Reading a nanobody interface with an RsbRD domain protein

The target is a bacterial protein containing an RsbT co-antagonist RsbRD N-terminal domain. Its site is mostly helical and mixes hydrophobic side chains with charged ones.

Target sequence: MRADTFAKLVTLETLVDAEIGHFLEQRAPGMDRFREGIVTRVSDLVDQIDALDAVAAARVYDAIVDFLAELPEDDAGIVEATLRFKRAVDRVVARGMEARDLAQASTWATVLDELLEELADEYHAAVRPGGEVRPREYLRAQFLLERAREAAERILWAADAGAEQEAELRDEMDRLLFAVRSRRLKPTEVDFLIRAPQRLARRWRPSTLSRIGGFVIGQLLRRRSAPRQEPRNP

Starting nanobody: ELQLVESGGGLVQAGGSLTVSCAASGRFSSIAYMGWSRQAPGKERELVAVINPGGITAYADTVKGRFTISRDNAKNTLYLQMNSLKPEDTAMYYCAALRFFSSEFDYWGQGTQVTVSG

The two are predicted to dock like this:
């Protein structure tokens, strides 16, 4: 399983979590409508996963179908069903990724970037002109942000980052958290705040140029007495 | 590292009220759910109440309408306000947390005893 497939699975799980949170708050119009809403919400992500890894897509689809079939009426039962779904997603990941892949800073940098892109989309949908906040979209933005903050901590742990790098990434994530929680910023202002942690995390992501044009880049660097090209990323 | 410490348990008469607290240390960015579970003598541990990052709450049917979970982010403290207490609410009450990349409650306090007499 590739890191971009994993990032989409994390995003899918996060959106399901937020939809469950919304359903626990507002049961109308009922369970059948809620099931349809889940399928609608995650269908694009399932299609994106299928384009990258058809086996992972089939397995996560089966996990979604099982989850929706097992949903009980009571709050505690719904929470327990959600935990079973999370374990099912963990099994999909464990079949496609090894522990060493999950220990890579580049894996978590890919996850952070995916979550932040989805956060931007959900905040744009949540905060309308004139200051109206749509609660369902805003709840999804809150869940994506909290998941992104944990992914940022996983980057720092995996990279064994120094105190300066830790402070920089944490400060930008905390600034973004404060902005989103305030609900007072325009979507374009939040987009600007998202770019800073994305830029900081890029140092751990593979460069497209170094993967495709590694020989060409190496020739240019030698002409300028620059270091040799970096080793292949995992 | 997340640490959870419960307090506020005690003896209370049936029909009475009691608040239990859970002091948390650590970053909230790692927590998907916080909640309360309870275990009565000779019974399995059961989920009582949870709260998510958006402030949405969920309750066991046996406590719904009587118990209120809340969180004070400034104090990193979780509360359970228990009203209209019954003898069957007698249990050890545990604070618990679920981290975002976990599939089970993986942080637990030591518990605080609540005893409802009458």
């Amino acid at each position: 399983m590739r890191a971009d497939t994993f990032a989409k699975l994390v995003t899918l799980e996060t959106l399901v979590d937020a939809e469950i949170g919304h359903f626990l708050e507002q049961r109308a119009p009922g369970m059948d409508r809620f099931r349809e809403g889940i399928v609608t919400r995650v269908s694009d992500l399932v299609d994106q996963i299928d384009a990258l890894d058809a086996v992972a897509a089939a397995r996560v689809y089966d996990a979604i179908v099982d989850f929706l079939a097992e949903l009980p009426e009571d709050d505690a039962g719904i929470v327990e069903a959600t935990l079973r779904f999370k374990r099912a997603v963990d099994r999909v990941v464990a079949r496609g990724m090894e522990a060493r892949d999950l220990a890579q800073a580049s894996t978590w940098a890919t996850v952070l970037d995916e979550l932040l892109e989805e956060l931007a989309d959900e905040y744009h949908a949540a905060v309308r002109p004139g200051g109206e906040v749509r609660p369902r979209e805003y709840l999804r933005a809150q869940f994506l942000l909290e998941r992104a903050r944990e992914a940022a901590e996983r980057i720092l742990w995996a990279a064994d980052a120094g105190a300066e790098q830790e402070a920089e990434l944490r400060d930008e994530m905390d600034r973004l958290l404060f902005a989103v929680r305030s609900r007072r910023l325009k979507p374009t202002e939040v987009d600007f705040l998202i770019r800073a942690p994305q830029r900081l995390a890029r140092r751990w992501r593979p460069s497209t140029l170094s993967r495709i044009g590694g020989f060409v880049i190496g020739q240019l660097l030698r002409r300028r007495s620059a270091p040799r090209q970096e080793p292949r990323n995992p | 590292e997340l640490q959870l410490v419960e307090s506020g348990g005690g003896l209370v008469q049936a029909g009475g009220s009691l608040t239990v607290s859970c002091a948390a240390s650590g970053r909230f960015s790692s927590i998907a759910y916080m909640g309360w579970s309870r275990q009565a003598p000779g019974k399995e541990r059961e989920l009582v109440a949870v709260i998510n990052p958006g402030g949405i709450t969920a309750y066991a049917d046996t406590v719904k309408g009587r118990f209120t979970i809340s969180r004070d982010n400034a104090k990193n403290t979780l509360y359970l306000q228990m009203n209209s207490l019954k003898p069957e609410d007698t249990a050890m009450y545990y604070c618990a947390a679920l981290r975002f990349f976990s599939s089970e409650f993986d942080y637990w306090g030591q518990g605080t005893q609540v005893t409802v007499s009458g």

Binding has not been measured, and every structure and outcome here is a computed prediction. Residues are numbered sequentially along each chain, without an antibody scheme. Each trial mutates the parent sequence, meaning the best binder so far.

1. Problem: In CDR1, S29 rests against target R149 and Y33 grazes target D17 and T82. In CDR2, the Y59 backbone hydrogen-bonds to target D75. Is binding impaired by S29R, Y33W and Y59R together? Solution: Yes, it is predicted to be impaired, and the parent sequence stays. No reliable pose emerges, so contacts cannot show which mutation is responsible.

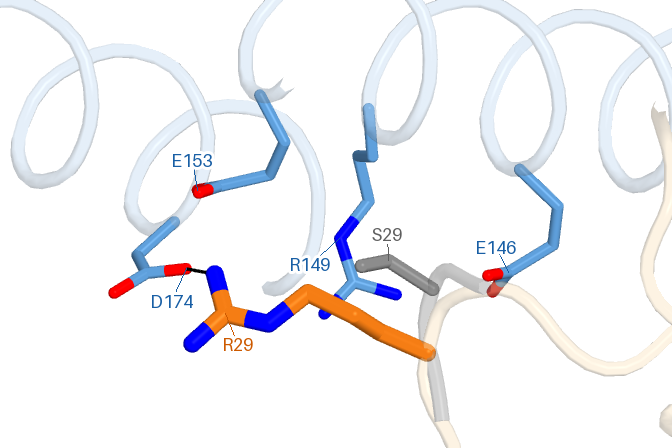
S29R with target E146, R149, E153 and D174, the old side chain gray, the new one orange and target residues blue. Each close-up shows one of several predicted models, with close polar atoms joined by dashes; the description keeps to bonds found in a majority of the models.

2. Problem: S30 in CDR1 brushes target E150. Following S30Y, how does the binder compare with the parent sequence? Solution: It is predicted to bind worse, so serine stays. Y30 lies against target R149 and neighboring binder residues gain contacts, but binder R99 loses its salt bridge to target E150. The rearrangement may cost more than the added packing returns.

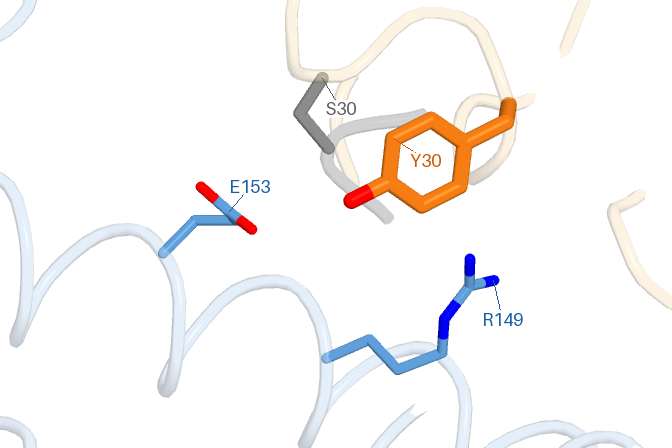
S30Y with target R149 and E153, the old binder laid onto the new pose.

3. Problem: G54 in CDR2 scarcely reaches target L139, Q142 and F143. Is the G54F variant expected to keep, gain or lose binding? Solution: It is expected to gain binding and becomes the parent sequence. F54 packs against all three and target E146, although binder N52 and P53 lose contact with target F143. The ring probably covers a partly hydrophobic patch that glycine leaves open.

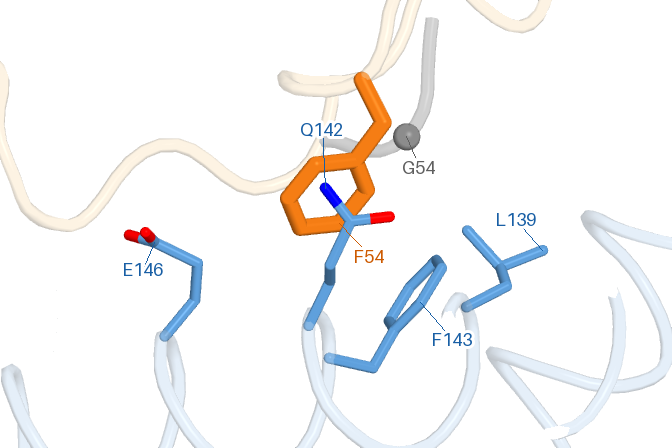
G54F with target L139, Q142, F143 and E146.

4. Problem: S30 now touches target E150, V50 in CDR2 grazes target V79, and F54 covers the patch around target F143. Do S30N, V50I and F54Y together help or harm binding? Solution: They harm predicted binding greatly and are dropped. The pose is too uncertain to interpret, and this trial alone cannot separate their effects.

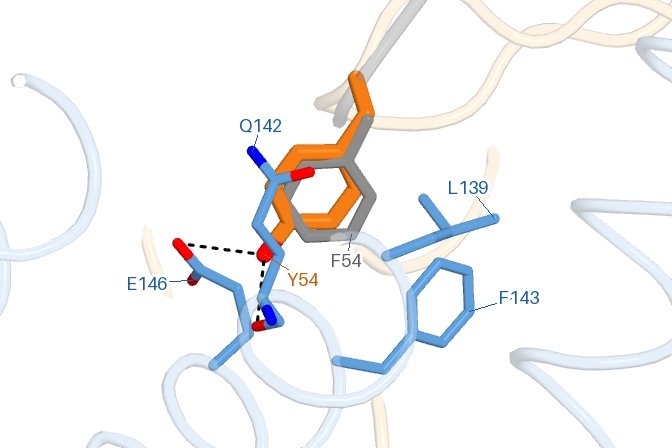
F54Y with target L139, Q142, F143 and E146.

5. Problem: T57 in CDR2 skims target L24 and D75. In CDR3, R99 now brushes the target's C-terminal tail, while F101 packs against target V10, W108, R147, E150 and R154. Do T57P, R99T and F101Y strengthen the binder's hold? Solution: Yes, modelled binding strengthens, and all three carry forward. P57 keeps the same light contacts, T99 has no steady partner, and Y101 retains the ring's packing while hydrogen-bonding to the target R147 backbone. That bond or a proline-stiffened loop could contribute, but no mutation is isolated.

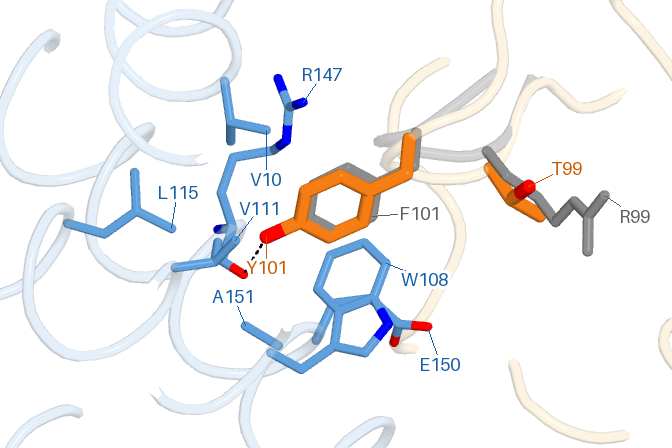
F101Y and R99T with target V10, W108, R147 and E150.

6. Problem: F54 lies against target L139, Q142, F143 and E146. Is binding impaired by F54Y alone? Solution: Yes, the predicted loss is large, so F54 stays. Y54 keeps those partners and adds a hydrogen bond to the target Q142 backbone, while binder P53 loses contact with target F143. The contacts hardly explain so large a drop, though the hydroxyl may be costly to bury here.

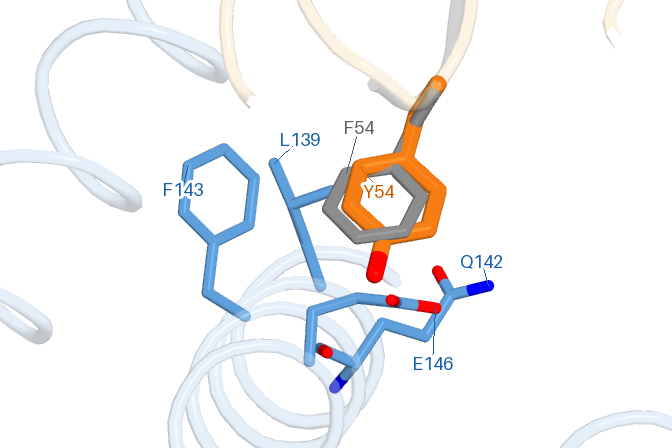
F54Y beside target L139, Q142, F143 and E146.

7. Problem: F100 in CDR3 packs against target E146, R147 and E150. Following F100Q, how does the binder compare with the parent sequence? Solution: It is predicted to bind far worse and is set aside. Q100 touches and hydrogen-bonds to target R147, but the pose shifts, and binder L47 and Y59 lose contacts with target V79 and D75, respectively. The broad ring probably steadies the interface by lying on the hydrocarbon portions of charged side chains.

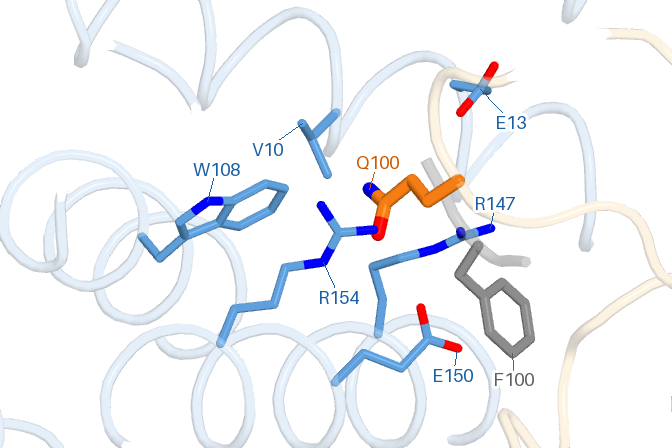
F100Q with target W108, R147 and E150, the old binder laid onto the new pose.

8. Problem: F54 spans target L139, Q142, F143 and E146. Should we expect F54N to keep, gain or lose binding? Solution: A large loss is expected, so phenylalanine remains. N54 reaches only target L139 and F143. Taken with glycine and tyrosine, this suggests that the patch prefers a large, wholly nonpolar side chain.

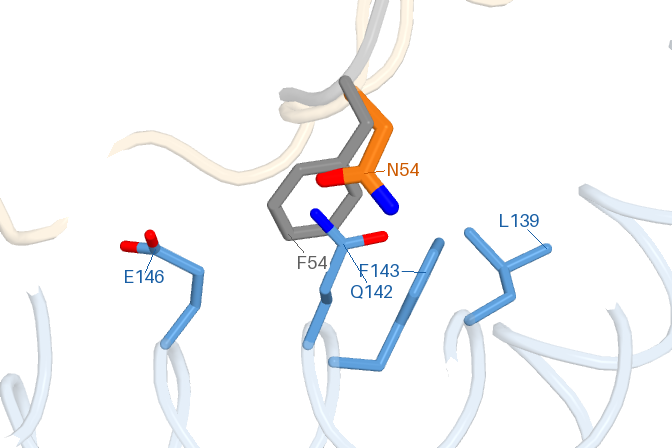
F54N with target L139, Q142, F143 and E146.

9. Problem: Y101 contacts target V10, W108, R147, E150 and R154, and hydrogen-bonds to the target backbone. Does Y101G help or harm binding? Solution: Neither, really, in the prediction, and the parent sequence keeps Y101. G101 only grazes target R147. The contacts do not explain this tolerance, which cautions against crediting tyrosine for the gain in trial 5.

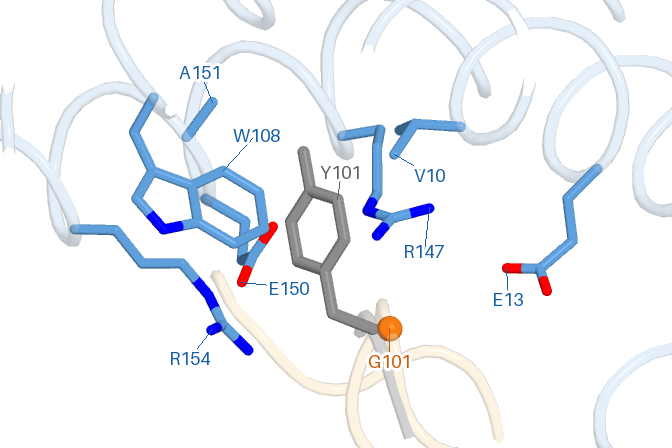
Y101G with target V10, W108, R147, E150 and R154.

10. Problem: Y33 hydrogen-bonds to target D17, the Y59 backbone to target D75, and Y101 to the target R147 backbone. Do Y33F, Y59R and Y101K strengthen the binder's hold? Solution: No, computed binding is far weaker, and none is kept. There is no dependable pose to inspect. Losing the Y33 hydroxyl or putting lysine near target arginines might hurt, but neither is tested alone.

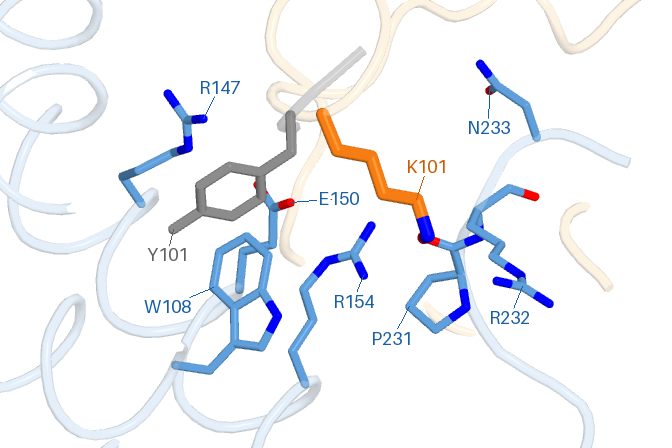
Y101K with target W108, R147, E150 and R154.

11. Problem: N52 in CDR2 touches target F143 in the current parent sequence. Is binding impaired by N52L? Solution: Not at all; predicted binding is enhanced, and the mutation carries forward. L52 packs against target L24, while binder Y33 gains contact with target V79 and L83, and binder V50 with target V79. Leucine probably seats the binder better on this hydrophobic surface.

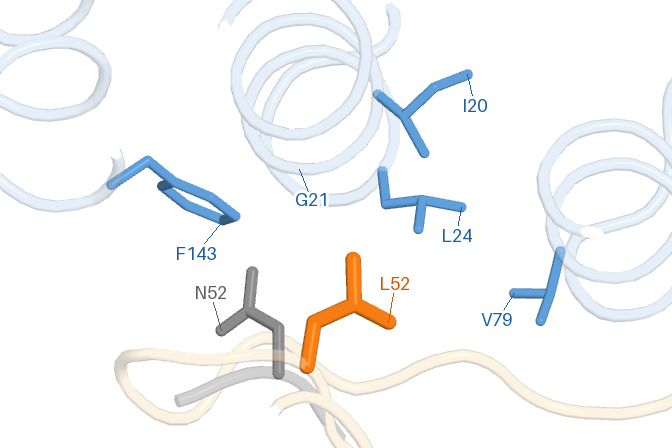
N52L with target I20, G21, L24, V79 and F143.

12. Problem: The Y59 backbone hydrogen-bonds to target D75 and A76. Following Y59E, how does the binder compare with the parent sequence? Solution: It is predicted to bind comparably, so Y59 stays. E59 only brushes target D74, D75 and A76. New contacts elsewhere, including a hydrogen bond from the binder D61 backbone to target D74, may compensate.

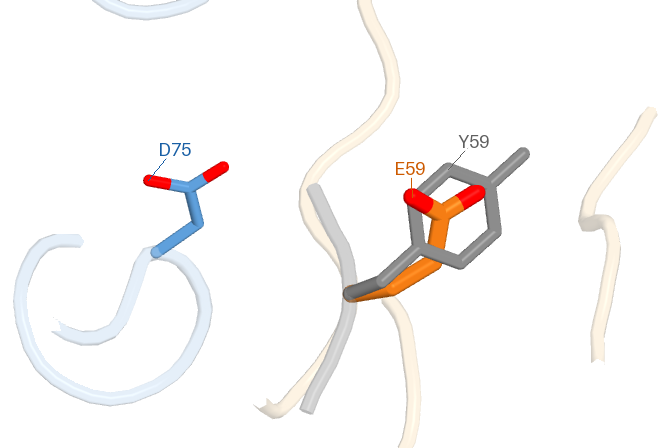
Y59E with target D75.

13. Problem: I56 in CDR2 rests against target G21, E25 and L139. Is I56R expected to keep, gain or lose binding? Solution: It is expected to lose binding and is dropped. R56 keeps those partners and forms a salt bridge with target E25, while binder Y33 loses packing against target D17. The bridge may not repay the cost of partly burying a charge.

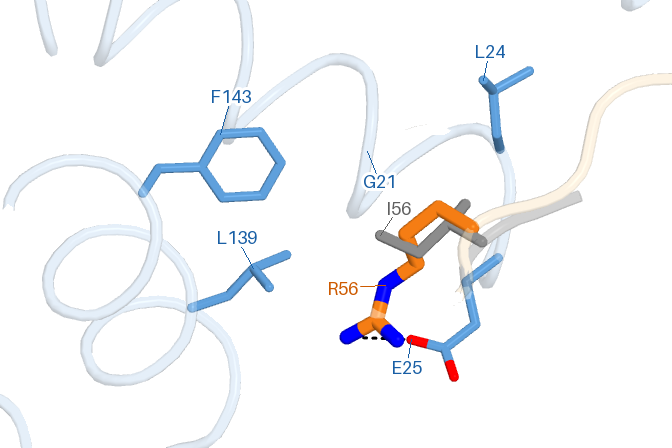
I56R with target G21, L24, E25, L139 and F143.

14. Problem: S103 in CDR3 touches target K86 and R87 and hydrogen-bonds to target D90. Does S103Y strengthen the binder's hold? Solution: No, modelled binding weakens, so serine stays. Y103 packs against all three without the hydrogen bond, the pose shifts, and binder Y59 loses its backbone bond to target A76. The ring is probably too bulky for this spot.

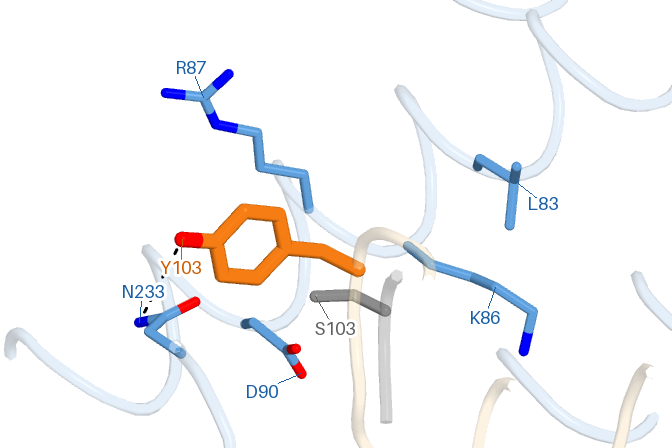
S103Y with target L83, K86, R87 and D90.

The best design in the series carries N52L, G54F, T57P, R99T and F101Y. It is predicted to bind far better than the start, with a confidently modelled interface.

Final sequence: ELQLVESGGGLVQAGGSLTVSCAASGRFSSIAYMGWSRQAPGKERELVAVILPFGIPAYADTVKGRFTISRDNAKNTLYLQMNSLKPEDTAMYYCAALTFYSSEFDYWGQGTQVTVSG

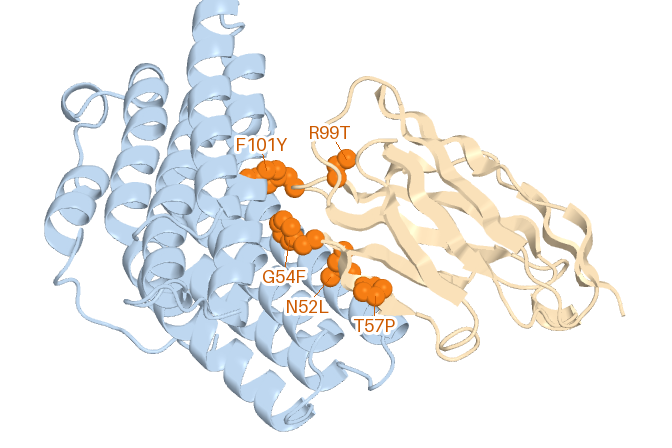
The whole final complex, with the target pale blue, the binder pale orange and side chains that differ from the start as orange spheres.

What does this target want from a binder? The predictions favor a hydrophobic CDR2, with leucine at 52 against target L24, phenylalanine at 54 over target L139 and F143, and isoleucine at 56 beside target G21. In CDR3, they favor phenylalanine at 100 across target E146, R147 and E150, and a small, hydrogen-bonding serine at 103 near target D90. Binder positions 59 and 101 look less demanding, since each tolerates one drastic substitution.

The predictions argue against tyrosine at binder positions 30, 54 and 103, glycine or asparagine at 54, arginine at 56 and glutamine at 100. At 54, 56 and 100, they favor keeping a well-fitted nonpolar side chain even when its replacement offers an extra hydrogen bond or salt bridge.